Interviewer: A tryptophan sits in one of the helices of this site, with other aromatic residues and charged side chains nearby. The target is a YozE SAM-like domain-containing protein from Vibrio.

Its sequence is: MKTCYEWLIGRKDETSVIGDLANDVIADECAPTGQNSYKFWLEHLQKHGAIDEAKSALKSAWFEYLESRKANGFKGWLTLQINRSDLVGDLAKDVANDKETPKGKGSFQKWHDYLLSKGACDGAIEALNIAWDNYKYDLNPSVEPEYEYS

The starting design is a 71-residue helical minibinder: NEEEREELWRRFREMEDEFEEWVLEGGMENPEEAIERFFSLARLFYRALAEGDLERMEILLRRMRALMAAQ

Predicted starting complex, target first:
């Protein structure tokens, strides 16, 4: 899957703030192209005196990039979590180079059966449950306004 | 309530600036998780804005601020 940088530079011909950012980062020899982290890119822009418009363009680009990755299904979302220091991050690292994982968007049952078939321990199954709950929340966070019906 | 919608939008823009400062301060325990949750909530805010659902917009603003306060 593409990093945000790889995804972004493919949009360099757009007449938009994202296209402008793409051309700026292409010209930036110091850009942290090896980092797939909003935090690292924001820090880079701040260090180099980026104006508010450039930082706003970064937020827009990162938003669209994350949405594009989530559209690839559970693995697309999970591999974004590789830098986390918790069980979800551990699972993300374990599957990052695994070519035998469920294909397509996946399902909880397919991923559960897959991990069991590879002899996953209870810790790996716990990580999957947490990851799947996080994934569902990120796709459609539940928002329940308090109100009464008469 | 166009005035109410404009106020909620202004609060969202202000909150985005606070989010940038919060990320730059670097005190987060799990920055990647918090950042992704912020963008997920922002997606729902944009949807609520497009639908004119002012109550949902306010709820989402409160949740995004709570996310930053929990770190």
């Amino acid at each position: 899957m593409k990093t945000c940088y790889e995804w972004l530079i493919g949009r360099k011909d757009e007449t938009s703030v994202i296209g402008d950012l793409a051309n700026d980062v292409i010209a930036d020899e110091c850009a942290p192209t090896g980092q797939n982290s909003y935090k690292f890119w924001l820090e880079h822009l701040q260090k180099h005196g980026a104006i508010d418009e450039a930082k706003s363009a970064l937020k827009s680009a990162w938003f669209e990039y994350l949405e594009s990755r989530k559209a690839n299904g559970f693995k697309g979302w999970l591999t974004l979590q590789i830098n986390r220091s918790d069980l979800v991050g551990d699972l993300a690292k374990d599957v990052a180079n695994d070519k035998e994982t469920p294909k397509g968007k996946g399902s909880f049952q397919k991923w559960h059966d897959y991990l069991l078939s590879k002899g996953a321990c209870d810790g790996a199954i716990e990580a999957l449950n947490i990851a799947w709950d996080n994934y569902k929340y990120d796709l459609n966070p539940s928002v329940e306004p308090e109100y009464e019906y008469s | 309530n166009e005035e109410e919608r404009e106020e909620l939008w202004r609060r969202f823009r202000e909150m985005e600036d606070e989010f940038e400062e919060w990320v730059l301060e670097g005190g987060m325990e799990n920055p990647e998780e918090a950042i992704e949750r912020f963008f997920s909530l922002a997606r729902l805010f944009y949807r609520a804005l497009a639908e004119g659902d002012l109550e949902r917009m306010e709820i989402l603003l409160r949740r995004m601020r709570a996310l930053m306060a929990a770190q």

What kind of evidence do we have?

Designer: All the structures and effects on binding come from computational prediction, and none is measured in a laboratory.

Interviewer: The first round combines Glu33→Ala, Ile35→Leu and Arg43→Leu in the binder's second helix. What happens?

Designer: Predicted binding is greatly reduced, with no reliable pose. Originally, Glu33 and Arg43 form salt bridges with target Arg84 and Glu67 respectively, and Ile35 rests on target Tyr38. Uncharged replacements cannot keep those bridges, but no single substitution can be blamed.

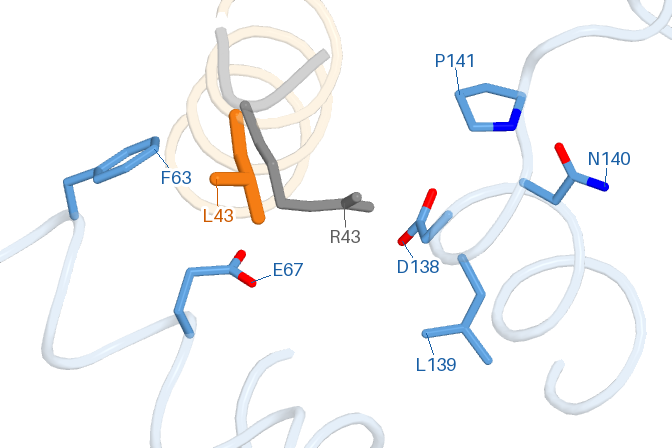
Arg43→Leu near target Phe63 and Glu67, with the old side chain gray, the new one orange and target residues blue. Only one of the repeated predictions is pictured each time, with dashes for its possible hydrogen bonds; a bond that most other predictions lack is treated as absent in the text.

Interviewer: What about Asn30→Tyr in the loop, Phe39→Ala in the second helix and Arg63→Gln in the third?

Designer: Expect a much weaker binder, which the model cannot place with confidence. Phe39 normally nestles among target Tyr38, Trp62, Phe63 and Leu66, a space alanine probably leaves hollow. Hydrogen bonds from Asn30 to target Ser85 and from Arg63 to target Tyr137 are also at stake.

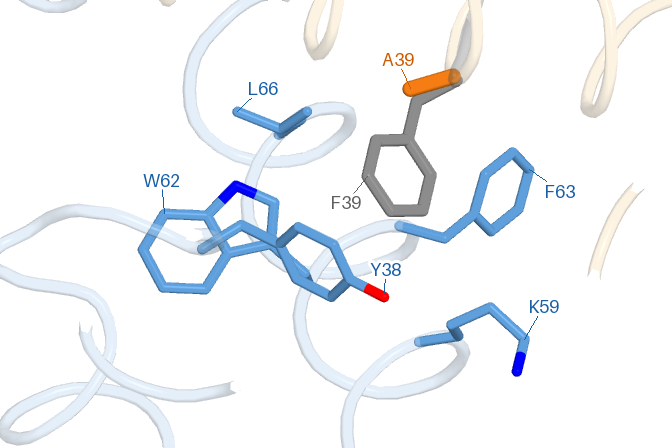
Phe39→Ala with target Tyr38, Trp62, Phe63 and Leu66.

Interviewer: And Leu24→Ile in the first helix, with Ile35→Leu and Arg63→Gln?

Designer: Predicted binding is far weaker, again without a dependable pose. Leu24 ordinarily lies against target Leu42, Glu43 and Gln46. Leucine and isoleucine branch differently, so shape may matter, though the change at Arg63 could also be responsible.

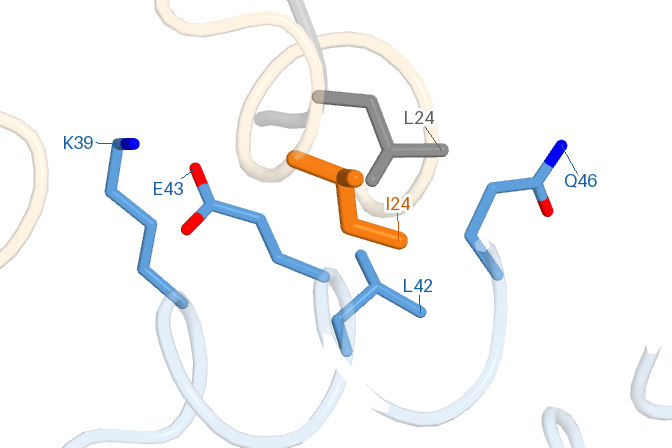
Leu24→Ile with target Leu42, Glu43 and Gln46.

Interviewer: How does Glu36→Ile, in the second helix, fare?

Designer: Predicted binding is improved, and this becomes the working design. The glutamate sits close to target Asp138, negative beside negative, whereas isoleucine packs against that residue and target Leu66 and Leu80. Trading repulsion for hydrophobic contact is the likely benefit. Elsewhere, binder Arg56 reaches target Val143, while Arg43 loses its hydrogen bond to the target's Asp138 backbone.

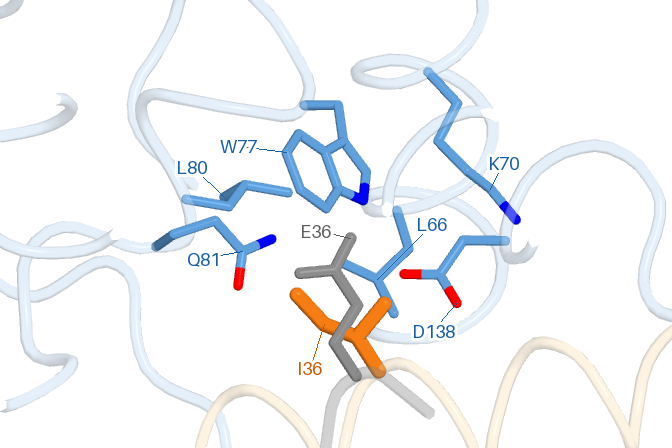
Glu36→Ile with target Leu66, Leu80 and Asp138.

Interviewer: What does Gly26→Ser do in the loop?

Designer: It leaves predicted binding essentially unchanged. Either residue only grazes target Lys39. Binder Asn30 gains packing and a backbone hydrogen bond with target Asn83, to no evident advantage, so the working design keeps glycine.

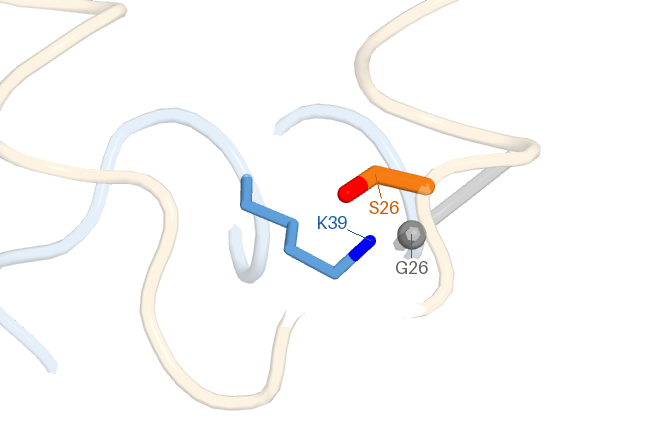
Gly26→Ser with target Lys39.

Interviewer: And Glu20→Asp in the first helix?

Designer: Predicted binding is about the same, so Glu20 stays. The shorter acid retains the contact with target Leu42 and the salt bridge to Lys59. It gives up a bridge to target Lys55 and hydrogen-bonds to Tyr38, which binder Val23 stops touching. The gains and losses seem to cancel.

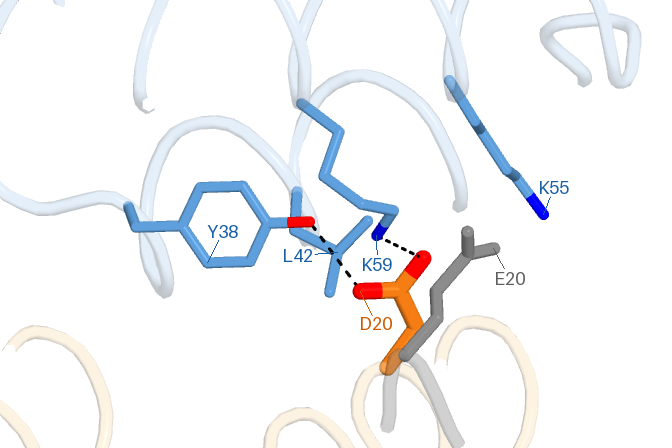
Glu20→Asp with target Tyr38, Leu42, Lys55 and Lys59.

Interviewer: What follows from Ile36→Lys?

Designer: A much weaker binder is expected, with no trustworthy pose. Lysine might seem a partner for target Asp138, but this position also faces target Leu66 and Leu80. Since isoleucine outperforms both glutamate and lysine, the spot appears to prefer a nonpolar group to either charge.

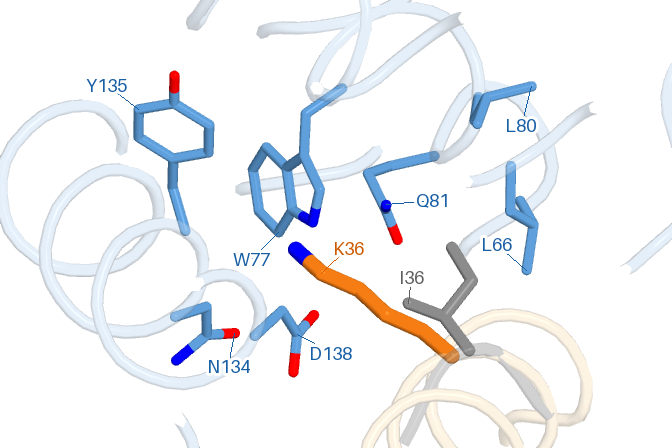
Ile36→Lys with target Leu66, Leu80 and Asp138.

Interviewer: How about Phe39→Leu?

Designer: Predicted binding is sharply reduced. Phenylalanine contacts target Tyr38, Lys59, Trp62, Phe63 and Leu66, while leucine merely brushes Phe63. The binder shifts, and its Pro31, Arg37 and Ser40 lose contacts too. Hydrophobicity alone seems insufficient here, and the broad, flat ring probably seats the helix.

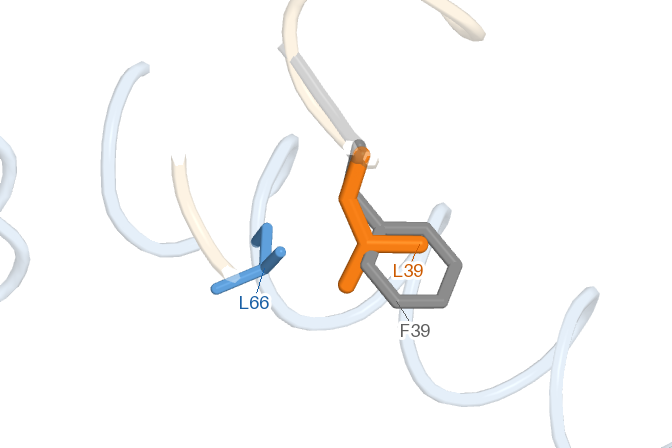
Phe39→Leu with target Leu66.

Interviewer: Now Gly26→Ser returns, alongside Arg43→Lys and Leu44→Val in the second helix. What is the result?

Designer: Predicted binding is much stronger, and all three enter the working design. Ser26 now makes a backbone hydrogen bond with target Lys39. Lys43 preserves the packing on target Phe63 and the bridge to Glu67. It loses arginine's hydrogen bond to the target's Leu139 backbone, but also its closeness to positively charged target Lys70. Val44 keeps leucine's contact with target Pro141, and binder Arg47 gains a hydrogen bond to target Asn140. Less repulsion may help, but the credit belongs to the combination, as serine alone makes no clear difference.

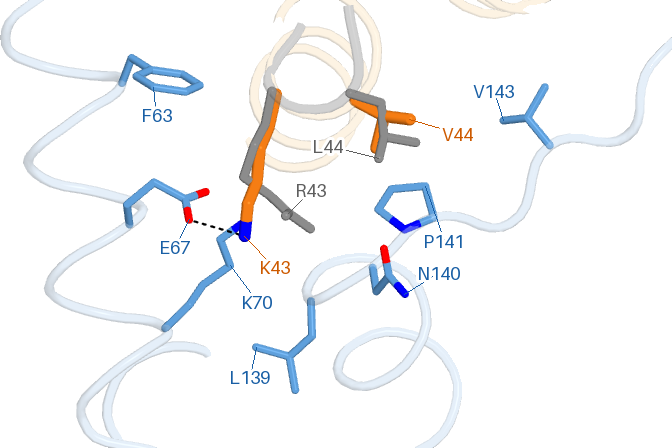
Arg43→Lys and Leu44→Val with target Phe63, Glu67, Lys70 and Pro141.

Interviewer: What does Glu33→Arg do?

Designer: It makes predicted binding far weaker. Arginine finds a salt bridge with target Asp138 and packs on Asn134, but replaces the attraction to target Arg84 with a like-charge encounter. Binder Ile36 also loses target Gln81, and Ser40 loses its hydrogen bond to target Lys70 while gaining contact with Pro141. The new bridge apparently cannot compensate.

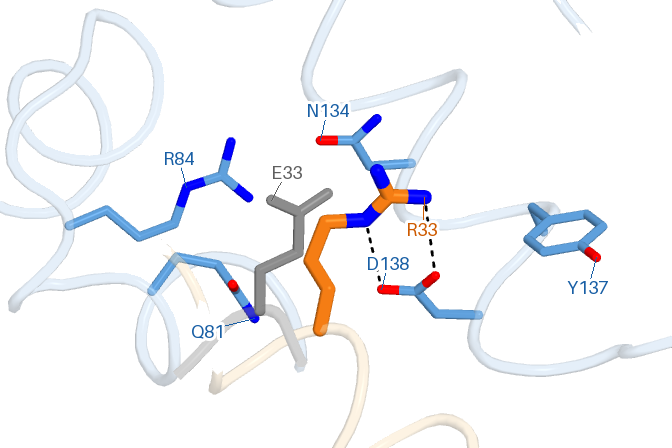
Glu33→Arg with target Arg84, Asn134 and Asp138.

Interviewer: Take Glu16→Ser, Lys43→Glu and Arg63→Ala, one in each helix.

Designer: Together they greatly reduce predicted binding. Their former contacts with target Lys59, Phe63, Glu67 and Tyr137 disappear, and none of the replacements holds a steady partner. An acid at 43 would plausibly repel target Glu67, although this round cannot isolate that effect.

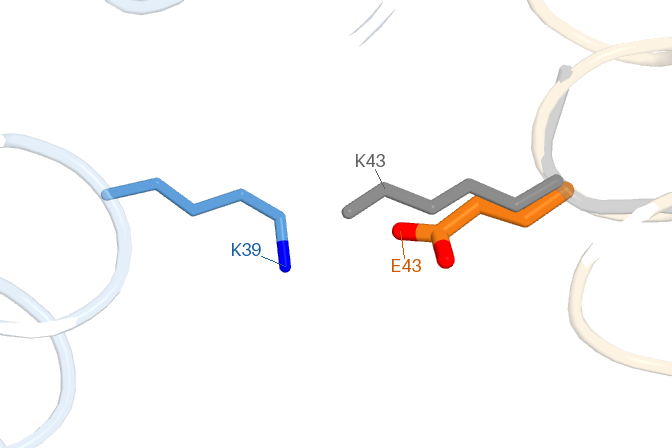
Lys43→Glu with target Lys39.

Interviewer: And Glu29→Pro in the loop?

Designer: Predicted binding is practically unchanged. Neither residue touches the target consistently, and the loop seems to tolerate proline's rigidity. The working design keeps Glu29.

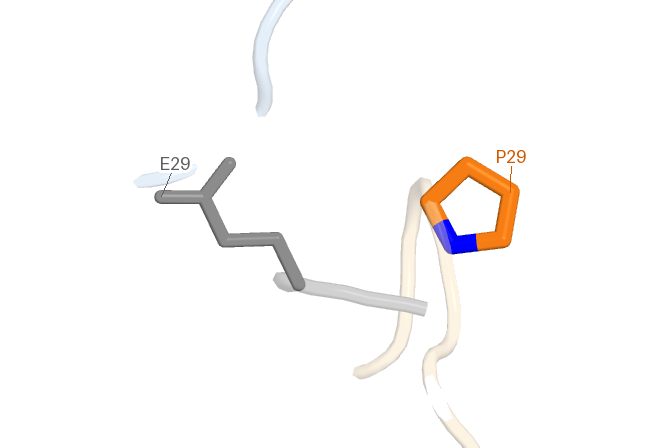
Glu29→Pro, with no target residue near enough to be drawn.

Interviewer: What about Leu24→Gln alone?

Designer: That is expected to be a far weaker binder, and its placement becomes uncertain. Glutamine is similar in size but polar. Leucine's nonpolar fit against target Leu42 and the side chains of Glu43 and Gln46 therefore looks important.

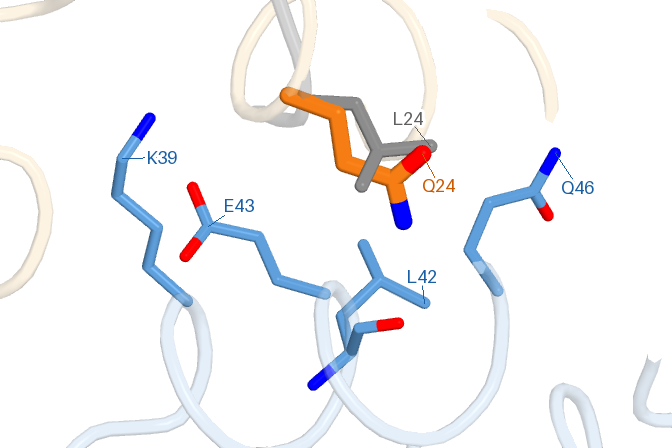
Leu24→Gln with target Leu42, Glu43 and Gln46.

Interviewer: And Leu24→Lys, with Glu55→Asp and Arg56→Tyr in the third helix?

Designer: Predicted binding is heavily reduced, and no convincing pose emerges. In the working design, Glu55 skims target Pro145 and Arg56 hydrogen-bonds to the target's Val143 backbone. Losing that bond or putting a charge beside target Leu42 could each hurt.

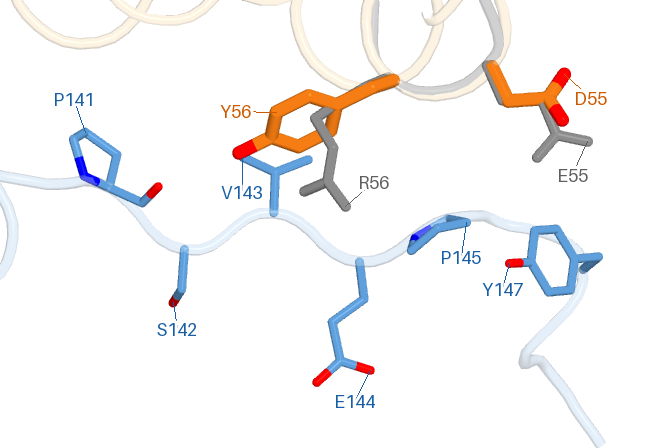
Arg56→Tyr and Glu55→Asp with target Val143, Glu144 and Pro145.

Interviewer: What comes of Glu20→Tyr, Leu24→Val and, in the loop, Pro31→Glu?

Designer: Much weaker predicted binding, with the pose unresolved. Tyrosine cannot reproduce Glu20's salt bridge to target Lys59, valine has less reach toward target Leu42, and Pro31's contact with target Lys39 is put at risk. Their separate effects are unknown.

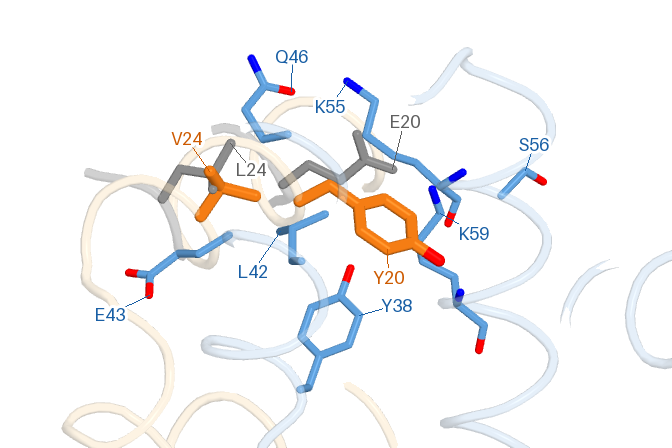
Glu20→Tyr and Leu24→Val with target Leu42, Gln46 and Lys59.

Interviewer: How about Glu16→Tyr and Leu24→Trp, with Ile59→Met in the third helix?

Designer: This variant is expected to bind far more weakly and has no credible pose. Glu16 normally rests on target Lys59, and Ile59 on target Val143. Tryptophan may be too bulky for leucine's place, but its companions leave the cause open.

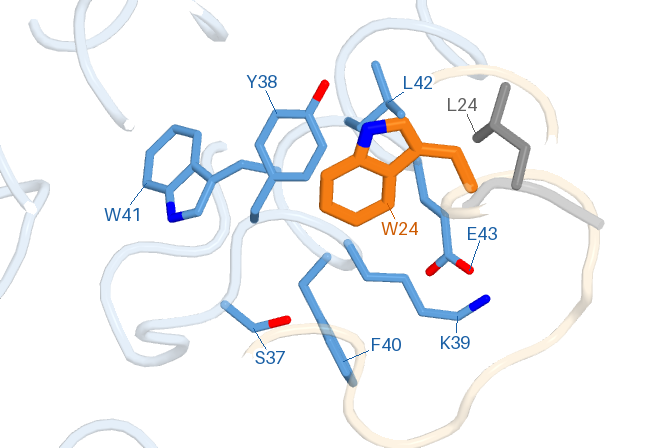
Leu24→Trp with target Lys39, Leu42 and Glu43.

Interviewer: Which design comes out best overall?

Designer: The one carrying Gly26→Ser, Glu36→Ile, Arg43→Lys and Leu44→Val. Its predicted binding is much stronger than the starting design's, and its interface is modelled with confidence.

Its sequence is: NEEEREELWRRFREMEDEFEEWVLESGMENPEEAIIRFFSLAKVFYRALAEGDLERMEILLRRMRALMAAQ

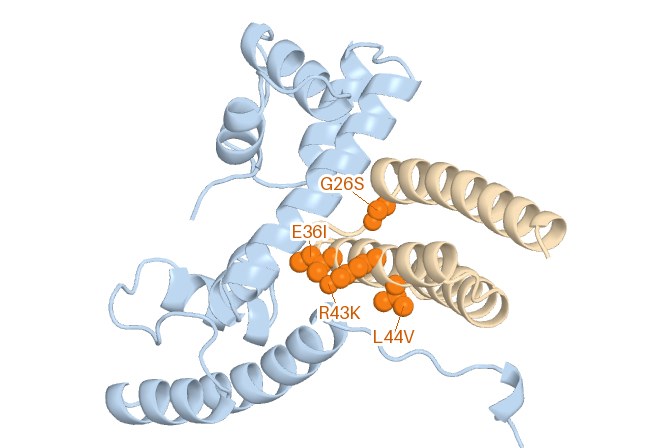
The final complex, with the target pale blue, the binder pale orange and side chains that differ from the start as orange spheres.

Interviewer: So what does this target want from a binder?

Designer: The predictions favor a well-fitted nonpolar contact surface: phenylalanine at binder position 39 against target Trp62 and its neighbours, isoleucine at 36 against target Leu66 and Leu80, and leucine at 24 against target Leu42. Around it they favor matched charges, with glutamate at 33 for target Arg84, either acid at 20 for target Lys59, and a positive residue at 43 for target Glu67. Lys43, Val44 and Ser26 are supported as a set, while position 29 seems tolerant. The models argue against shrinking Phe39, charging position 36, making position 24 polar or reversing the charge at 33.